The surface this nanobody is modelled to cover is a patch of β-strands and neighbouring loops toward the C-terminal end of its target, a ribosome maturation factor RimP C-terminal domain-containing protein from Mycoplasmopsis. The patch mixes hydrophobic, polar and charged side chains. All structures and binding outcomes described here are computed predictions, and none comes from an assay.

Target sequence: MNWKEILQKEFGNDVFDAKIEKEDGITFLFVTSNYSDMNQVEELAKKISDFLNLNYENKMNFDSLSVQSKGVKLVYEIDELGELINEFIEVNLIKNLNKQEKFIGKLLEVNEDSILVEWNAKGQFRKQVIEKTNIKKVEKHIKF

Starting nanobody: EVQLVESGGGLVQAGGSLRLSCVASGIILEENQIAWYRQPPGNERDWVATILKSKTVYADSVKGRFTVSRDNAKNTLYLQMNSLEPEDTATYYCWDDYNEIWGQGTLVTVSS

Modelled complex:
């Protein structure tokens, strides 16, 4: 039974991959979704479960269904920051700057030794230079 | 305590040059991240440049016209402003990013 082909035929590009694996004595159908949002992953999981129960009730060679995200790259290495120019980012610092442990804002420039971030300081947009050696972690900022 | 004192402002004609100074006491400028800001009349303060230990980062509007330098023996930061335009008219401030200290400012007026 080629579950990847079956699910991709029904759900298209929403299904990235599907495979059978056994973990701790339980046989799983692991489905990898192209969705990164957990609400969309959960909705896809319900749709897949309903589809399988309706059309494959006596043909399922697994005990449980697991639908998971393919993953979204959120954490970036210093040499990858060029990809984030004009994106909103969260920059966590090693040593506090302006009494901030982090800056959330738009990445304007990536220079050899520093970056330039535009952030909202209590309603006033300000620009902050941050040395690359003071960067602990950079994440793409996901607005909710 | 910690002080930053700007000087060197004045009236200058368009196309002219002016050098501002920021003298620090209570901190060592070389060990801190110091910036120049400016506040045009009736507007908010705008970032101009930040001096790091070995390099300076400039705002696009001043690149190639303004140069920041530091005299560590005098604990003084300089802003050399060339090819001045009326849009450069502002009160200029130095700012310490770590101590959150502003200077009093020095007014630069560029006449057309």

Residues are numbered sequentially along each chain, not by an antibody scheme. Each round mutates the best design so far and is judged against it. The starting nanobody has no reliably predicted position on the target, so its contacts cannot be read with confidence.

Round 1 makes Y98->F + E100->R in the binder's CDR3, and predicted binding is reduced. The pair removes a hydroxyl and reverses a charge. Neither design docks convincingly, and the effects of the two mutations cannot be separated.

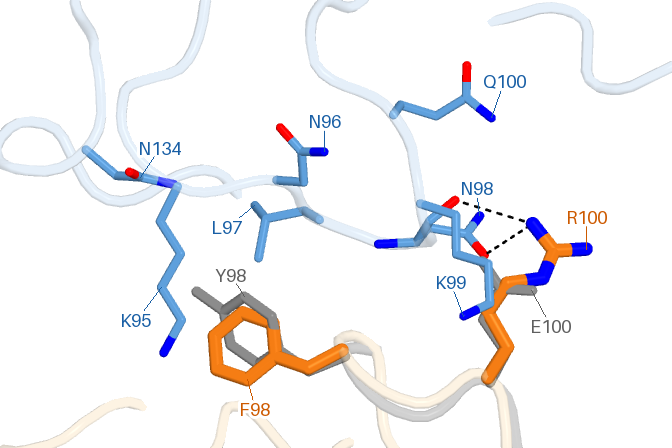
Y98->F + E100->R near target N96, L97, N98 and K99, with old side chains in gray, new ones in orange and target residues in blue. Each close-up shows one of several predicted models, with close polar atoms joined by dashes; some don't hold up in repeat predictions, and the text doesn't count them.

Round 2 tries T50->L in CDR2, and the modelled interaction gets weaker. Leucine is larger than threonine and has no hydroxyl, but with the binder's placement uncertain, no contact explains the loss.

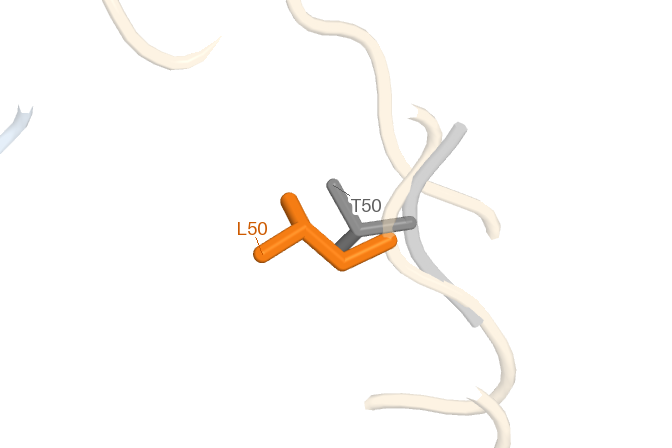
T50->L, with the old binder laid onto the new pose and no target residue close enough to draw.

In round 3, T50->Y is predicted to be deleterious. Tyrosine retains a hydroxyl but holds it much farther from the backbone, on a bulky ring. The pose remains unresolved.

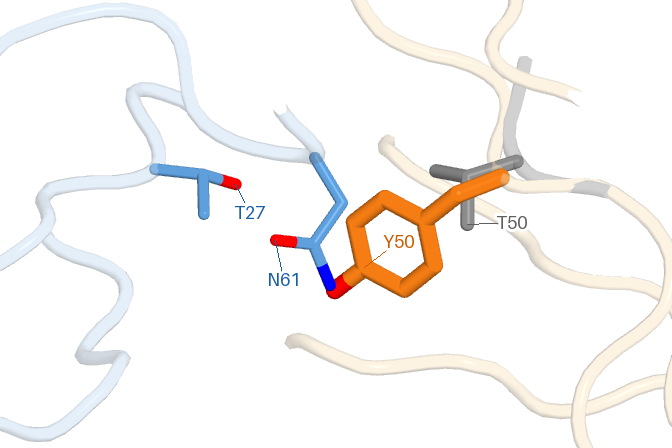
T50->Y with target T27 and N61, the old binder superimposed on the new pose.

Round 4 combines Q33->P in CDR1 with a CDR2 change, as Q33->P + L52->F, and predicted binding is reduced. Proline constrains the backbone and phenylalanine adds aromatic bulk. Either could be responsible, and there is no dependable interface to consult.

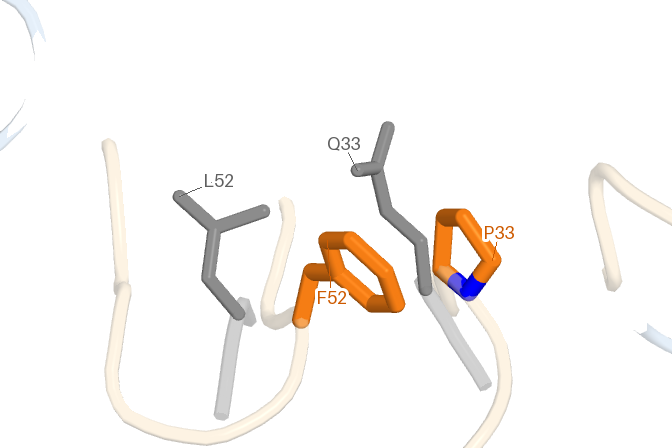
Q33->P + L52->F in an overlay of the two binders, with no target residue in drawing range.

With L52->A + Y98->F in round 5, the modelled interaction gets weaker. Both mutations take something away: most of an aliphatic side chain in one case, a hydroxyl in the other. Y98->F has now appeared in two unfavorable pairs, but neither isolates it or yields trustworthy contacts.

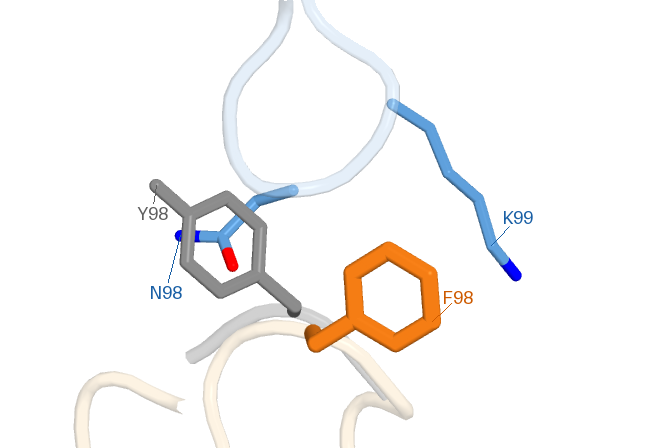
Y98->F beside target N98 and K99, with the old binder laid onto the new pose.

Round 6 introduces L52->D, which is predicted to be deleterious. A hydrophobic side chain becomes a short, charged one that is generally costly to bury, although the docking is too uncertain to show whether it is buried here.

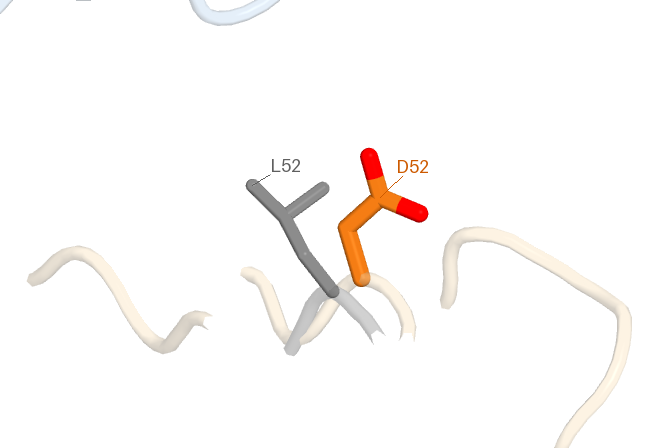
L52->D on the superimposed binders, with no target residue near enough to show.

Round 7 tests Q33->F, and predicted binding is reduced. An amide that can donate and accept hydrogen bonds gives way to a nonpolar ring. The binder still finds no definite placement, so the cause stays open.

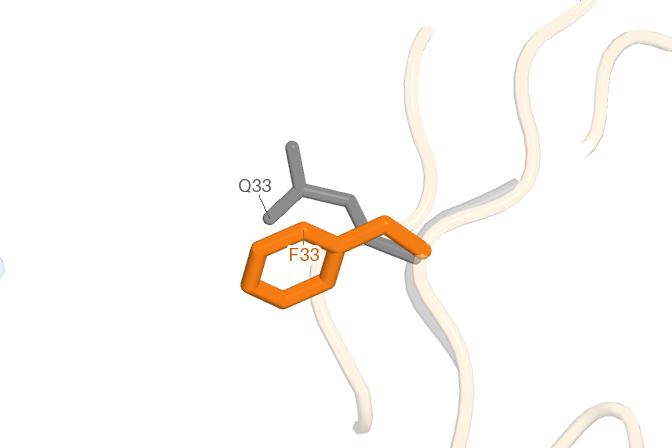
Q33->F, old binder overlaid on the new pose, with no target residue close enough to appear.

In round 8, L52->Q makes the modelled interaction weaker. Glutamine is near leucine in size and, unlike aspartate, uncharged, which suggests that charge alone does not account for the trouble at this position. No reliable contacts are available to check that idea.

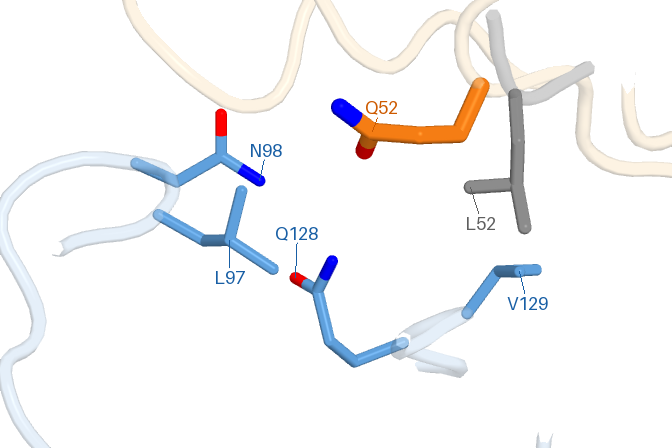
L52->Q in overlay, with target L97, N98, Q128 and V129.

Round 9 makes L52->G, and predicted binding is reduced. Glycine removes the side chain and loosens the backbone. The pose is again doubtful, but aspartate, glutamine and glycine have each lost on their own, hinting that leucine's hydrophobic bulk is useful.

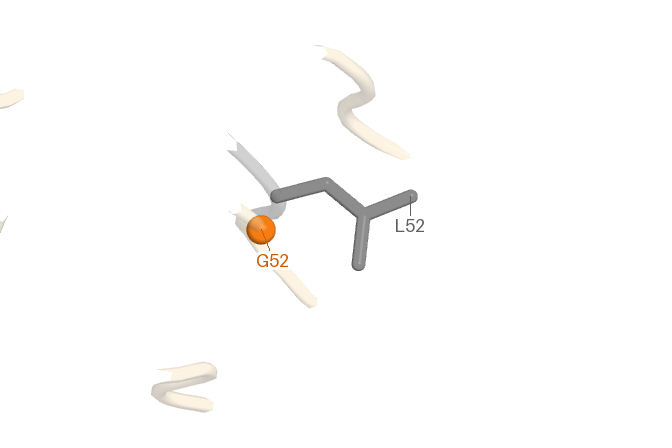
L52->G on the overlaid binders, with no target residue within drawing distance.

Round 10 turns to CDR3 with D97->N, a mutation predicted to be deleterious. Asparagine keeps roughly the shape of aspartate while dropping its negative charge. The charge may therefore matter, though these unsettled models cannot identify a partner for it.

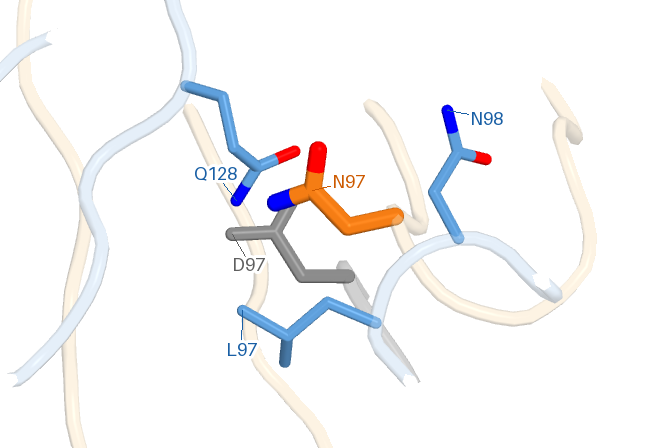
Binder mutation D97->N with target L97, N98 and Q128.

Round 11 pairs L52->V + Y98->W, and the modelled interaction gets weaker. Each mutation stays within its chemical family, giving a smaller aliphatic residue and a larger aromatic one. The loss cannot be assigned to either, and the complex remains poorly defined.

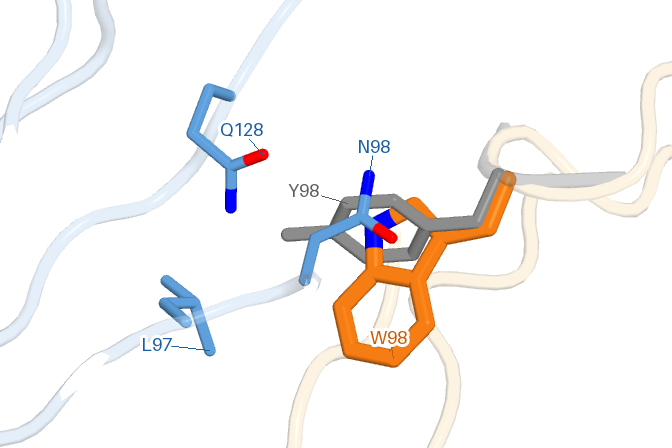
Y98->W near target L97, N98 and Q128, the old binder superimposed on the new pose.

In round 12, T50->W reduces predicted binding. Leucine, tyrosine and tryptophan are all larger than threonine and all fare worse, so this position may have little room. That inference rests on the trend, since none of these variants docks with confidence. The starting nanobody is still the best design so far.

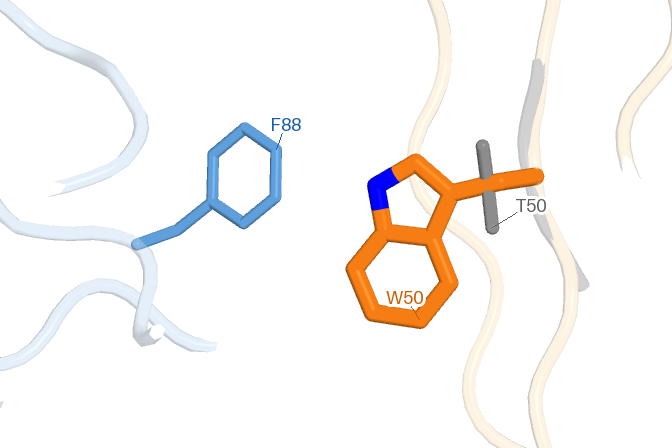
T50->W in overlay, with target F88.

Round 13 makes K55->N in CDR2, and predicted binding is improved. The lysine had no contacts that could be trusted, whereas the binder now takes a readable pose in which N55 hydrogen-bonds to target D113. A lysine might seem the natural partner for an acidic loop, but a short amide has less flexibility to lose on binding and may simply fit better. The mutation is carried forward.

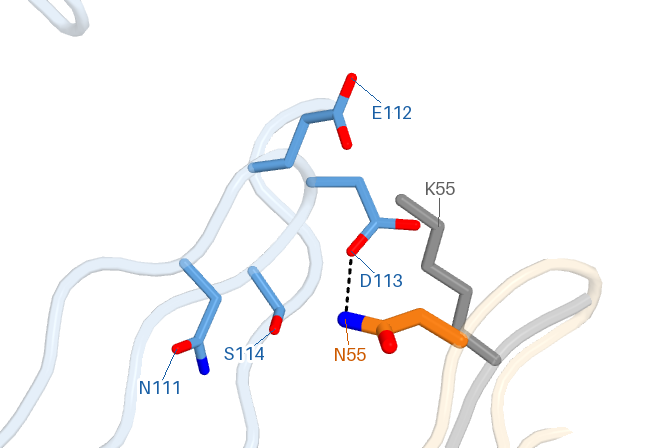
K55->N beside target N111, E112, D113 and S114.

Round 14 adds V57->H, also in CDR2, and the modelled interaction gets much stronger. The valine rested against target V129. Histidine keeps that contact, extends to target E109, N111, I115 and L116, and forms hydrogen bonds with E109, N111 and S114. Its ring offers both a flat face for packing and nitrogens for hydrogen bonding, which plausibly suits a spot where hydrophobic strand residues meet polar ones.

The binder also shifts on the target. Binder Q33 gains hydrogen bonds to the backbone of target K127 and to target Q128, against which it now packs. Meanwhile, binder E44, W47 and L52 lose their packing with target Q124, V129 and E131, respectively. Part of the large gain may thus come from reseating the whole interface. The best design so far now carries K55->N + V57->H.

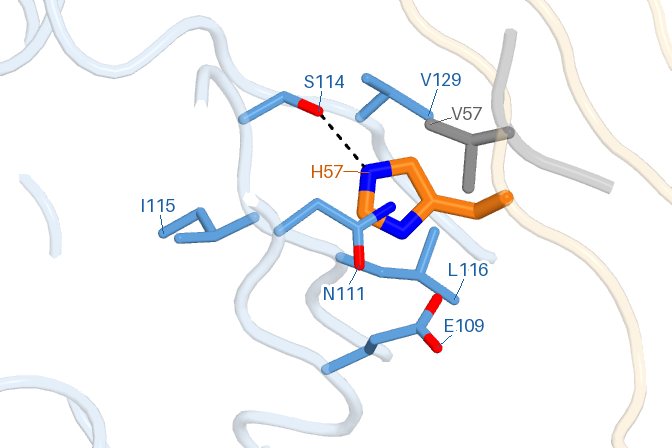
V57->H among target E109, N111, S114, I115, L116 and V129.

Round 15 applies Q33->T + K53->R, and the pair is predicted to be beneficial. In CDR1, the shorter threonine keeps the hydrogen bond and packing with target Q128, but gives up glutamine's hydrogen bonds to the backbone of target K127 and V129, along with its packing against V129. In CDR2, arginine preserves the salt bridge that lysine made with target E131.

Neither mutated residue gains a partner, so the explanation may lie elsewhere. Binder N55 acquires a hydrogen bond to target S114, binder D97 settles against target N98, and the backbone of binder Y98 hydrogen-bonds to that same asparagine. The backbone of binder T56 loses its hydrogen bond to target N111. A small readjustment that seats CDR3 better could account for the result, but neither mutation can be credited alone. Both are carried forward.

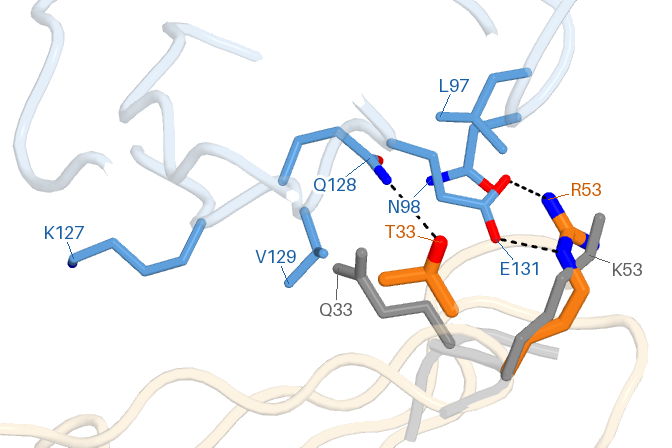
Q33->T + K53->R with target L97, N98, K127, Q128, V129 and E131.

Round 16 tries T56->I + D97->E, and predicted binding is essentially unchanged. Binder position 56 in CDR2 only grazes target N111, whether it holds threonine or isoleucine. In CDR3, the longer glutamate keeps the salt bridge to target R126 and adds packing against it. It still touches target N98 but no longer hydrogen-bonds to it.

Elsewhere, binder L52 gains packing and binder N55 a hydrogen bond with target E131, and binder W95 comes to lie against target R126. In exchange, the backbone of binder Y98 loses its hydrogen bonds to target N98 and K99, and binder E100 loses its packing with target R126. Gains and losses appear to cancel, and the mutations are not kept.

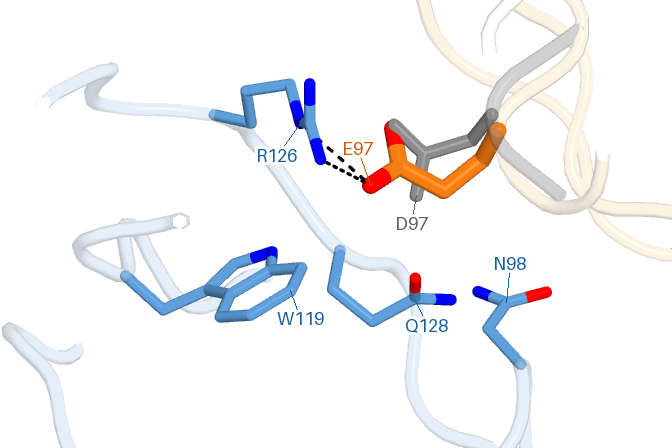
D97->E with target N98, W119, R126 and Q128.

The best design overall is the one from round 15, carrying Q33->T + K53->R + K55->N + V57->H. Its predicted binding is greatly improved over the start, and its interface is modelled with confidence.

Final nanobody: EVQLVESGGGLVQAGGSLRLSCVASGIILEENTIAWYRQPPGNERDWVATILRSNTHYADSVKGRFTVSRDNAKNTLYLQMNSLEPEDTATYYCWDDYNEIWGQGTLVTVSS

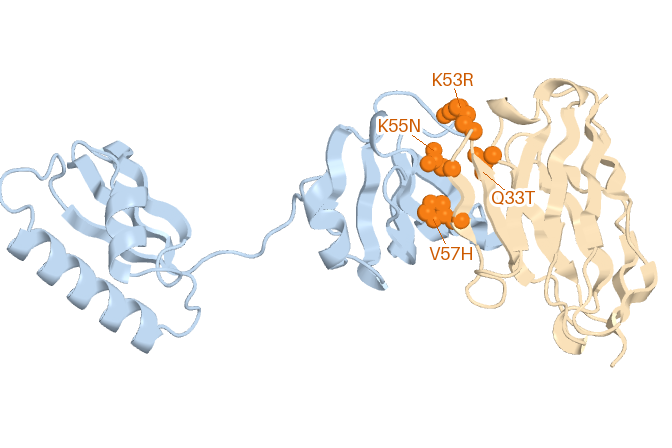
The whole final complex, with the target in pale blue, the binder in pale orange and the side chains that differ from the start as orange spheres.

Against this target, the predictions favor above all a histidine at binder position 57, where it can hydrogen-bond to target E109, N111 and S114 while packing against I115, L116 and V129. Nearby, they prefer a short neutral amide to lysine at binder position 55, which ends up bonded to target S114. Threonine at binder position 33, facing target Q128, and arginine at 53, facing target E131, are favored as a pair.

Hydrophobic packing supports these polar contacts in the model. Binder T50 and L52 meet target V129, L52 also meets target L97, and the binder's framework W47 lies against target L116 and K127. Charges are matched as well, with binder K63 opposite target E109 and the acidic binder residues D97 and E100 opposite target R126. Glutamate at binder position 97 appears tolerated, at least alongside T56->I. Binder Y98 holds the target loop at N98 and K99 through packing and backbone hydrogen bonds.

In the binder, the predictions disfavor bulky residues at 50, polar residues or glycine at 52, phenylalanine at 33 and loss of the charge at 97. Proline at 33, other hydrophobic residues at 52 and changes at 98 and 100 lose only in combination, so their individual effects are unknown. All these cautions come from designs without a settled pose and are therefore tentative, but they agree with the final model in favoring a small residue at 50, leucine at 52 and acidic side chains in CDR3.